Designing a nanobody against Streptomyces LysW

The surface covered by this nanobody on the Streptomyces lysine biosynthesis protein LysW was built largely from loops and short helices. It mixed acidic side chains with exposed aromatic rings and prolines.

Target sequence: MDKVACAHCGQDWVRCYERKDTGRKFFLCPECESVWDLEDDLQEDTDMYLSEYLLTGDPAKDWEIITPCG

Starting nanobody sequence: EVQLVESGGGLVKPGGSLRLSCAASGFTSNHGPMAWFRQAPGKEREFVSAIYRRGTAFYADSVKGRFTISRDNAKNSLYLQMNSLRAEDTAVYYCARRVVDESDGVVYAYWYWGQGTLVTVSS

Here is the predicted structure of the unmutated complex.
């Protein structure tokens, strides 16, 4: 898999994760927690953060409900 | 060395206000979210509020409309303005920052905690 630098923060690679509650895959920068959906252009900035994408209302547990793809 | 240092706690009467501050230092990056948690005596630590670098903020239902989180990215500082304080807001308040780590090729994140500052709301 080709590495893609985070277009938002530039501090990490964008990686694939999957939400445990739906099985839906998405892309995430672990450093800033910017999120891209599967159809998004990873070369473009995003204004979506992980807690907004998950919509759980509990950002404290976001990383408990996602898992790496694969 | 990584540090989170909270300040601004104290004794206040019901209906009063306090402003908490947290100074972060030693982190290699400040792009991740920051948060406030609290722990009352005999209870588990609970989420209060979180804020992302661009200002998107989240609040626990129990504090919505009364507490305001903010951050100053240039100073690596986090703030919590607490208004209309109630006795049930009495707790040790912790500053926290989401940090990234890797184990066995898996990238994950967890909360790094400060030492806490005590807020007591009492007549």
């Amino acid at each position: 898999m080709d590495k893609v630098a985070c277009a938002h923060c530039g501090q990490d690679w964008v990686r694939c994760y999957e939400r445990k509650d739906t099985g839906r895959k998405f892309f995430l920068c672990p450093e800033c927690e910017s999120v891209w959906d599967l159809e998004d252009d990873l070369q473009e900035d995003t204004d979506m953060y992980l807690s907004e994408y998950l919509l759980t209302g509990d950002p404290a547990k976001d990383w408990e409900i996602i898992t790496p793809c694969g | 060395e990584v540090q989170l240092v909270e300040s601004g706690g104290g004794l206040v009467k019901p209906g009063g206000s306090l402003r908490l501050s947290c100074a972060a230092s030693g982190f290699t990056s400040n792009h991740g979210p920051m948060a406030w948690f609290r722990q009352a005596p005999g209870k588990e630590r609970e989420f209060v509020s979180a804020i992302y670098r661009r200002g998107t903020a989240f609040y626990a239902d129990s504090v919505k409309g009364r507490f305001t989180i903010s951050r100053d990215n240039a100073k690596n500082s986090l703030y919590l303005q607490m208004n209309s304080l109630r006795a049930e807001d009495t707790a040790v308040y912790y500053c926290a920052r989401r940090v990234v780590d890797e184990s066995d090729g898996v990238v994950y994140a967890y909360w790094y905690w400060g030492q806490g500052t005590l807020v007591t709301v009492s007549s």

Residues are numbered sequentially along each chain, not by an antibody scheme. All structures and outcomes described here were computed, and none was measured.

In the starting model, the binder's first variable loop, CDR1, lay against target C9, Q11 and E31 to E33. CDR2 centred on target Y49, S51 and E52, while CDR3 reached target R15, P30, E31, E33, D62 and W63. Framework residues covered target P59 and A60. Each mutant was compared with its parent, the best design up to that point, and every change was in the binder.

Mutant 1. R98Y replaced a CDR3 arginine that formed salt bridges with target E33 and D62, hydrogen-bonded to the P59 backbone and rested on W63. The change was predicted to be strongly deleterious, and the mutant could not be placed reliably on the target. Tyrosine has no positive charge, so it probably left the acidic groups without a suitable partner.

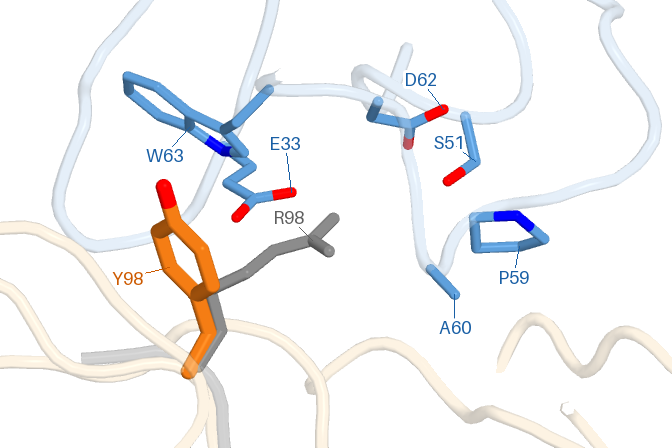
R98Y is laid onto the parent's pose, with the old side chain gray, the new one orange and target residues, including E33, D62 and W63, blue. Dashes in these pictures mark polar contacts in a single prediction; only those that persist from model to model count as bonds in the text.

Mutant 2. P33H/F58N altered a CDR1 proline touching target E33 and a CDR2 phenylalanine lying on target S51, E52 and P59. The pair was predicted to be highly deleterious. No dependable binding geometry emerged. Losing either the proline's rigidity or the aromatic surface could have been responsible.

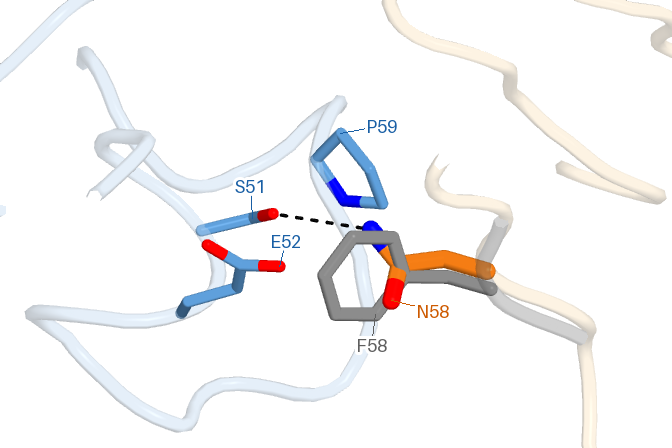
F58N is shown beside target S51, E52 and P59.

Mutant 3. Y52N/Y108R/A109Y replaced a CDR2 tyrosine that hydrogen-bonded to target E33 and S51 and leaned on Y49. In CDR3, Y108 had grazed target W63 and A109 had sat against it. The prediction was strongly deleterious, with no trustworthy model of the complex. Lost reach at position 52 or crowding at 109 may have contributed.

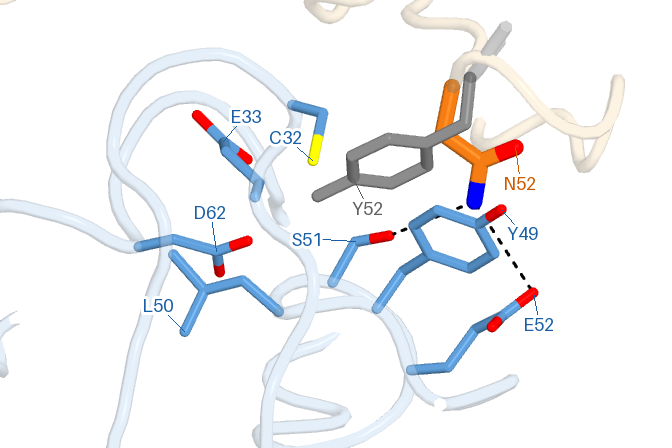
Y52N appears among target residues including E33, Y49 and S51.

Mutant 4. G32A added a methyl group to a CDR1 glycine in faint contact with target E31 and C32. It was predicted to be beneficial, and this mutant became the parent. The alanine only brushed target E31, so contacts did not explain the gain. It may have steadied the loop, since alanine allows fewer backbone conformations than glycine.

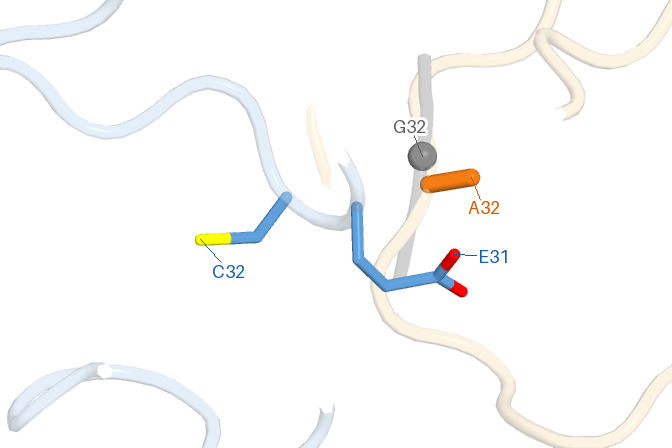
G32A is shown next to target E31 and C32.

Mutant 5. T56L/A109L put leucines in place of a threonine touching target Y49 and E52 and the alanine on target W63. Together they were predicted to be severely deleterious. The binder's placement became uncertain. Too much bulk beside target W63 was one possible cause, though the effects were not separated.

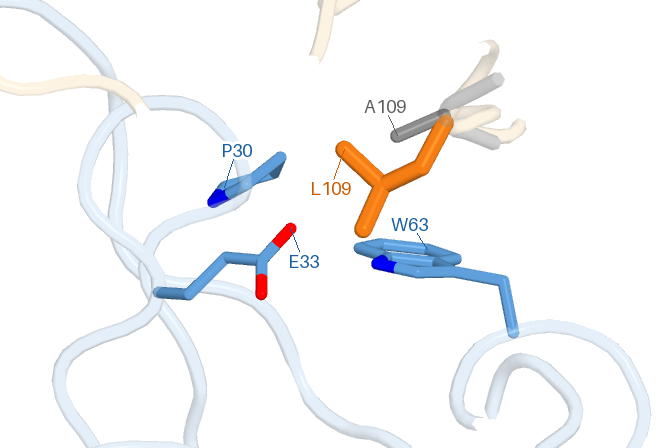
A109L is laid onto the parent's pose near target P30, E33 and W63.

Mutant 6. S29K/V100A changed a CDR1 serine that touched target Q11 and hydrogen-bonded to E31, along with a CDR3 valine on target P30. Predicted to be beneficial, both changes were carried forward with G32A. K29 formed a salt bridge with target D12 and bonded to the Q11 backbone, while A100 still met target P30. Binder N30 gained hydrogen bonds to target Q11 and E31, although binder Y52 lost its bond to target E33. A long, positive side chain plausibly suited this acidic loop, but V100A may have shared the credit.

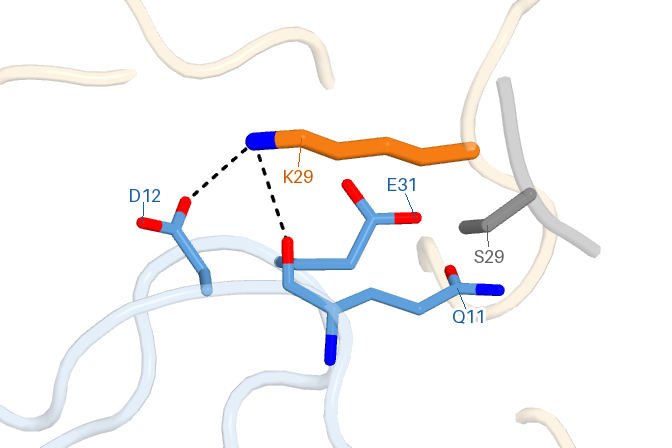
S29K is shown with target Q11, D12 and E31.

Mutant 7. T56W enlarged the CDR2 threonine, which in this parent rested on target Y49. The change was predicted to be deleterious. Tryptophan reached target D47 and Y49, and binder R53 gained hydrogen bonds to target H8 and S34. However, binder N30 and H31 lost contacts with target E31, and binder A50 left target P59. Accommodating the ring apparently cost more elsewhere than it gained locally.

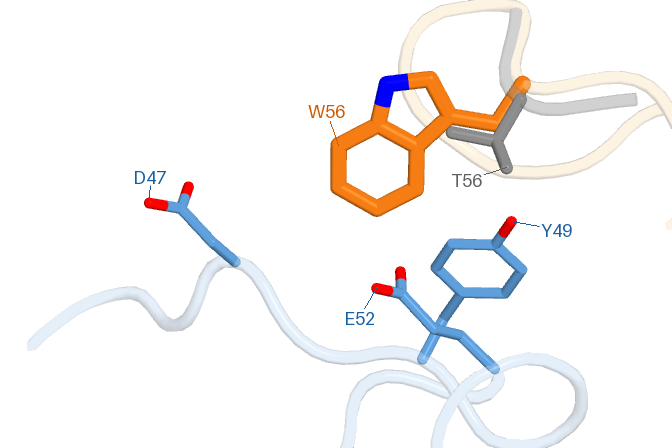
T56W appears beside target D47, Y49 and E52.

Mutant 8. T56W/F58Y/R98K altered the threonine on target Y49, the phenylalanine on target S51, G57 and P59, and the arginine engaging target E33, P59 and W63. This combination was predicted to be strongly deleterious and gave no reliable complex. Lysine kept the charge but lacked arginine's flat, hydrogen-bonding guanidinium group, which may have compounded the cost of T56W.

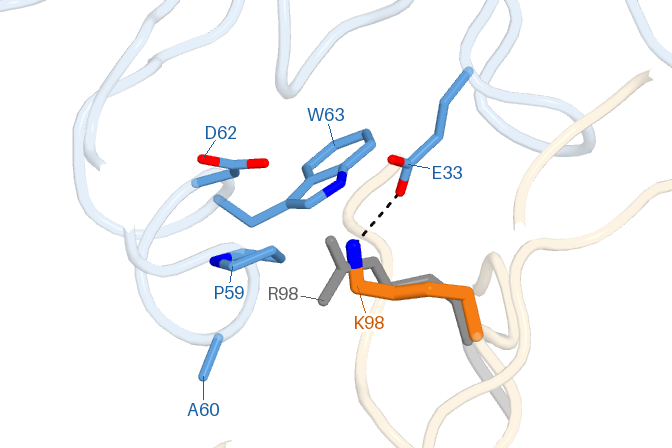
R98K is shown with target residues including E33, P59, D62 and W63.

Mutant 9. R53F/F58Y/W111Y replaced an arginine that skimmed target Y49, the phenylalanine on target S51, G57 and P59, and a CDR3 tryptophan on target A60. The set was predicted to be neutral, so the parent was retained. F53 remained marginal, Y58 added a hydrogen bond to the target E52 backbone, and Y111 still covered target A60. The aromatic swaps at 58 and 111 seemingly preserved the useful packing.

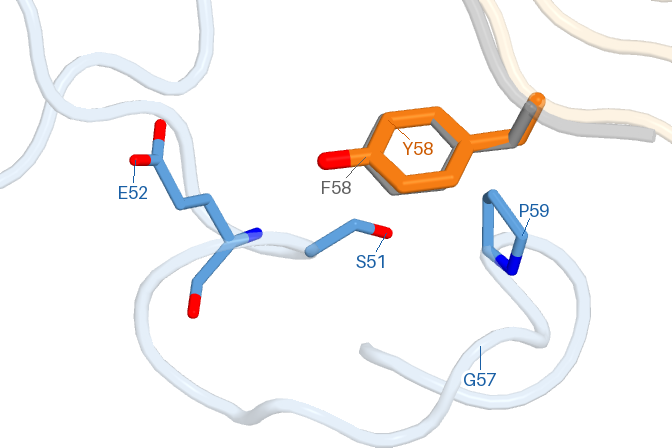
F58Y is drawn with target S51, E52, G57 and P59.

Mutant 10. T56W/A109G/W111Y changed residues lying against target Y49, W63 and A60, respectively. A strongly deleterious effect was predicted. Y111 covered target P59 and A60, but W56 found no lasting contact and G109 hardly reached target W63. CDR1 also lost contacts with target Q11 and E31, suggesting that the disturbance spread across the interface.

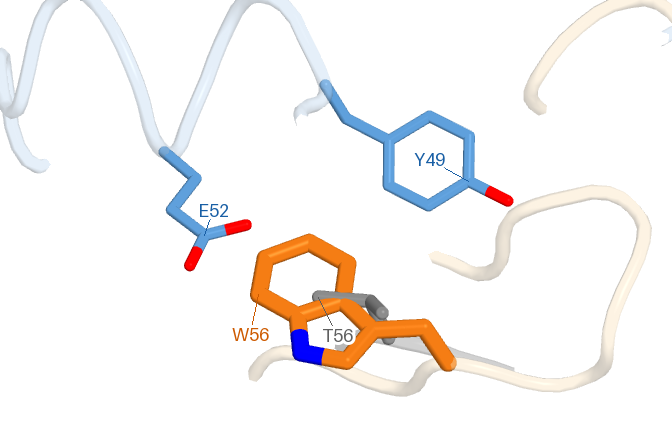
T56W is shown near target Y49 and E52.

Mutant 11. F58I/R98D/A109W replaced the ring on target S51, G57 and P59, the arginine paired with target E33, and the alanine against target W63. It was predicted to be severely deleterious, and no convincing bound arrangement was found. Aspartate would be expected to repel target E33, though the other changes could also have hurt.

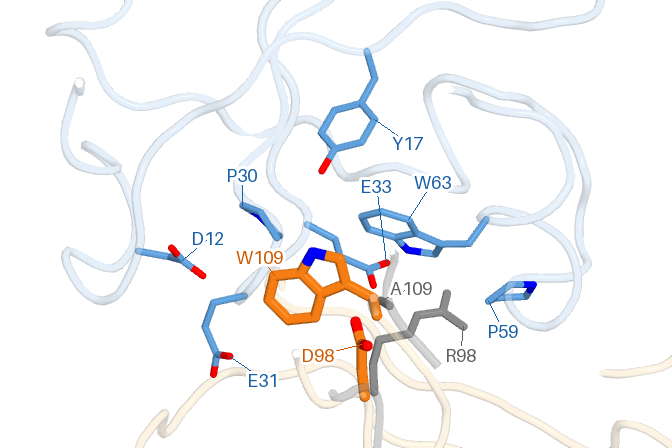
R98D and A109W are laid onto the parent's pose near target E31, E33, P59 and W63.

Mutant 12. K29S/N30S/A109P removed the lysine paired with target D12, the asparagine bonded to target Q11 and E31, and the alanine on target W63. The mutant was predicted to be deleterious. S29 hydrogen-bonded to target E31 and P109 still met target W63, but S30 disengaged and binder H31 lost its backbone bonds to the target. New salt bridges to target D47 and R15 apparently did not make up for the thinner CDR1 network.

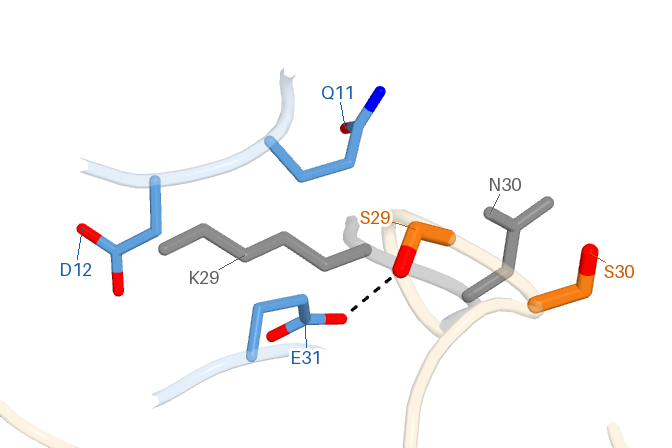
K29S and N30S appear with target Q11, D12 and E31.

Mutant 13. A109G removed only the methyl group that rested on target W63. This was predicted to be neutral and was not kept. Glycine made little contact with the ring, so the methyl's packing probably contributed little.

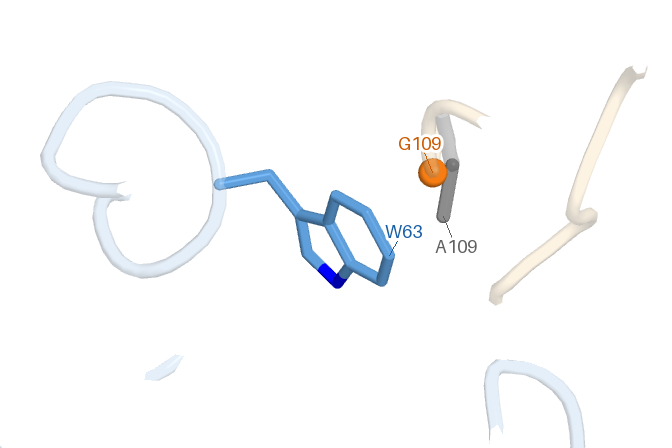
A109G is shown beside target W63.

Mutant 14. F58Y added a hydroxyl to the ring on target S51, G57 and P59. The prediction was neutral, leaving the parent in place. Tyrosine stayed on target S51 and P59, and binder W111 gained a hydrogen bond to the target A60 backbone. Either ring seemed adequate, making F58Y an unlikely sole cause of the loss in mutant 8.

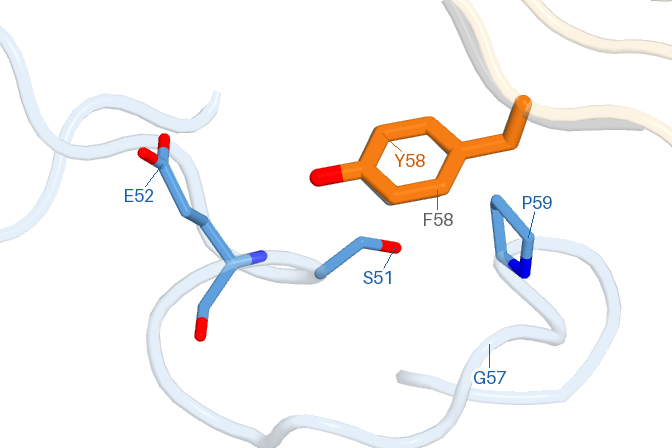
F58Y appears alongside target S51, E52, G57 and P59.

Mutant 15. Y52N/R97S/Y108N shortened the tyrosine on target Y49 and S51, an arginine salt-bridged to target E31, and the tyrosine now resting on target W63. These changes were predicted to be highly deleterious. N52 bonded to target E52 instead, S97 had no stable partner and N108 scarcely met target W63. Binder K29 also lost its salt bridge to target D12. Such widespread losses probably outweighed the contacts gained by binder R53 and R54.

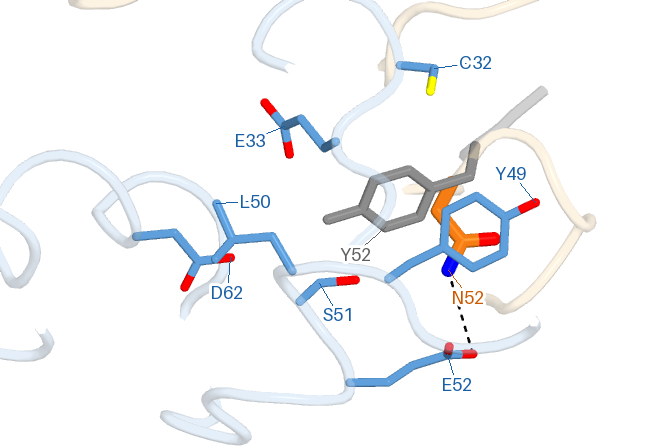
Y52N is drawn with target residues including E33, Y49, S51 and E52.

Mutant 16. Y108D exchanged the CDR3 tyrosine on target W63 for aspartate. It was predicted to be deleterious. The contact with target W63 nearly vanished, although binder E102 gained a salt bridge to target R15. A short, charged side chain was probably a poor substitute for a ring against tryptophan.

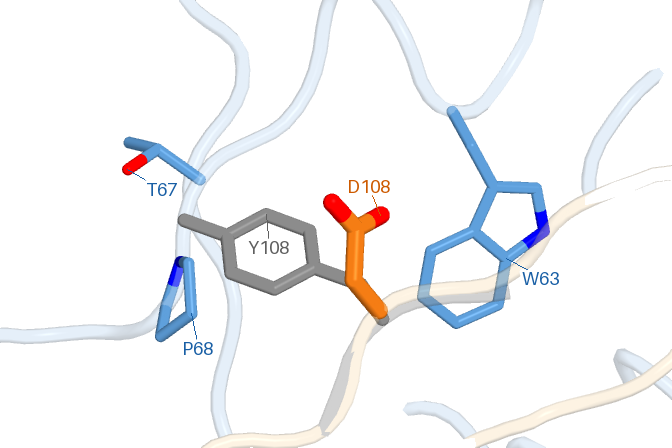
Y108D is shown near target W63, T67 and P68.

Mutant 17. R53F/T56W/W111Y changed the arginine grazing target Y49, the threonine resting on that same residue, and the tryptophan on target A60. The combination was predicted to be beneficial and became the parent. W56 spread over target Y49, S51 and E52, Y111 covered target P59 and A60, and binder Y52 regained its bond to target E33. F53 stayed peripheral, and binder F47, A50 and R54 each gave up some packing. T56W had been deleterious alone, and the other changes had appeared in a neutral mutant, so the gain likely depended on their combination, perhaps through better seating of W56.

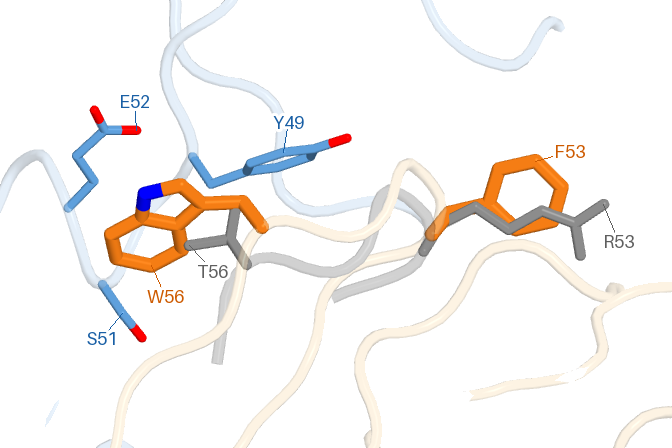
T56W and R53F are shown with target Y49, S51 and E52.

Mutant 18. P33L/Y52N/R98E altered residues that all met target E33, through packing, a hydrogen bond and a salt bridge, respectively. The result was predicted to be strongly deleterious, with no credible placement of the binder. Charge reversal beside target E33 and D62 was a likely contributor, though it was not isolated.

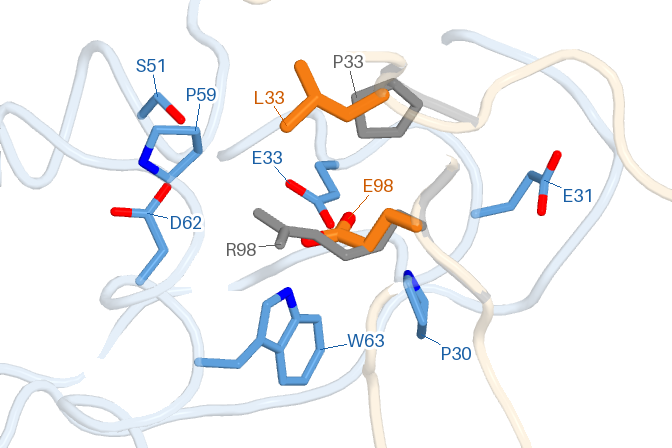
R98E and P33L are laid onto the parent's pose near target E31, E33, D62 and W63.

The best design was mutant 17, which carried S29K/G32A/R53F/T56W/V100A/W111Y. It was predicted to be far better than the starting nanobody, and its interface was modelled with confidence.

Final sequence: EVQLVESGGGLVKPGGSLRLSCAASGFTKNHAPMAWFRQAPGKEREFVSAIYFRGWAFYADSVKGRFTISRDNAKNSLYLQMNSLRAEDTAVYYCARRVADESDGVVYAYYYWGQGTLVTVSS

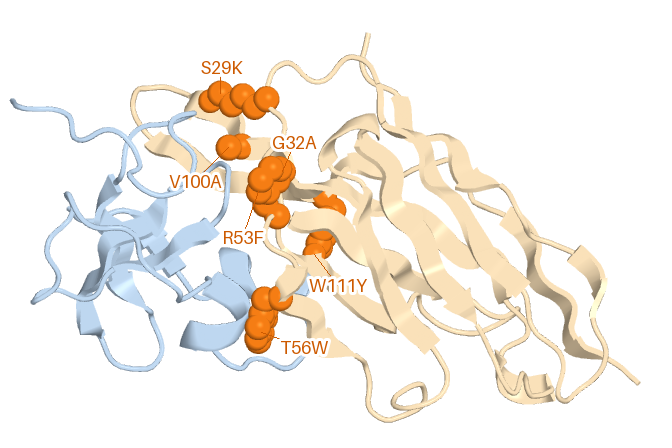
The final complex is shown with the target pale blue, the binder pale orange and the side chains that differ from the start as orange spheres.

Overall, the predictions favored positive side chains facing the target's acidic loops. The clearest case was binder R98, which paired with target E33 and D62 and lay against W63. Every mutant that replaced it fared far worse, although only tyrosine was tested alone. The favored design also paired binder R97 with target E31 and binder K29 with target D12. Binder N30, H31 and Y52 supplied hydrogen bonds, and alanine was preferred to glycine at 32. The evidence for positions 29, 30, 52 and 97 came only from combined changes.

Around these polar contacts, the predictions favored aromatic rings on the binder: phenylalanine or tyrosine at 58 over target S51 and P59, tyrosine at 108 against target W63, and tryptophan or tyrosine at 111 over target A60. Tryptophan at 56 was favored only together with F53 and Y111. Alanine or glycine suited position 109, where larger residues appeared only in deleterious combinations. The models argued against replacing binder R98, placing an acid at 108, trading the rings at 52 or 58 for shorter side chains, and weakening the CDR1 hydrogen bonds to target Q11 and E31.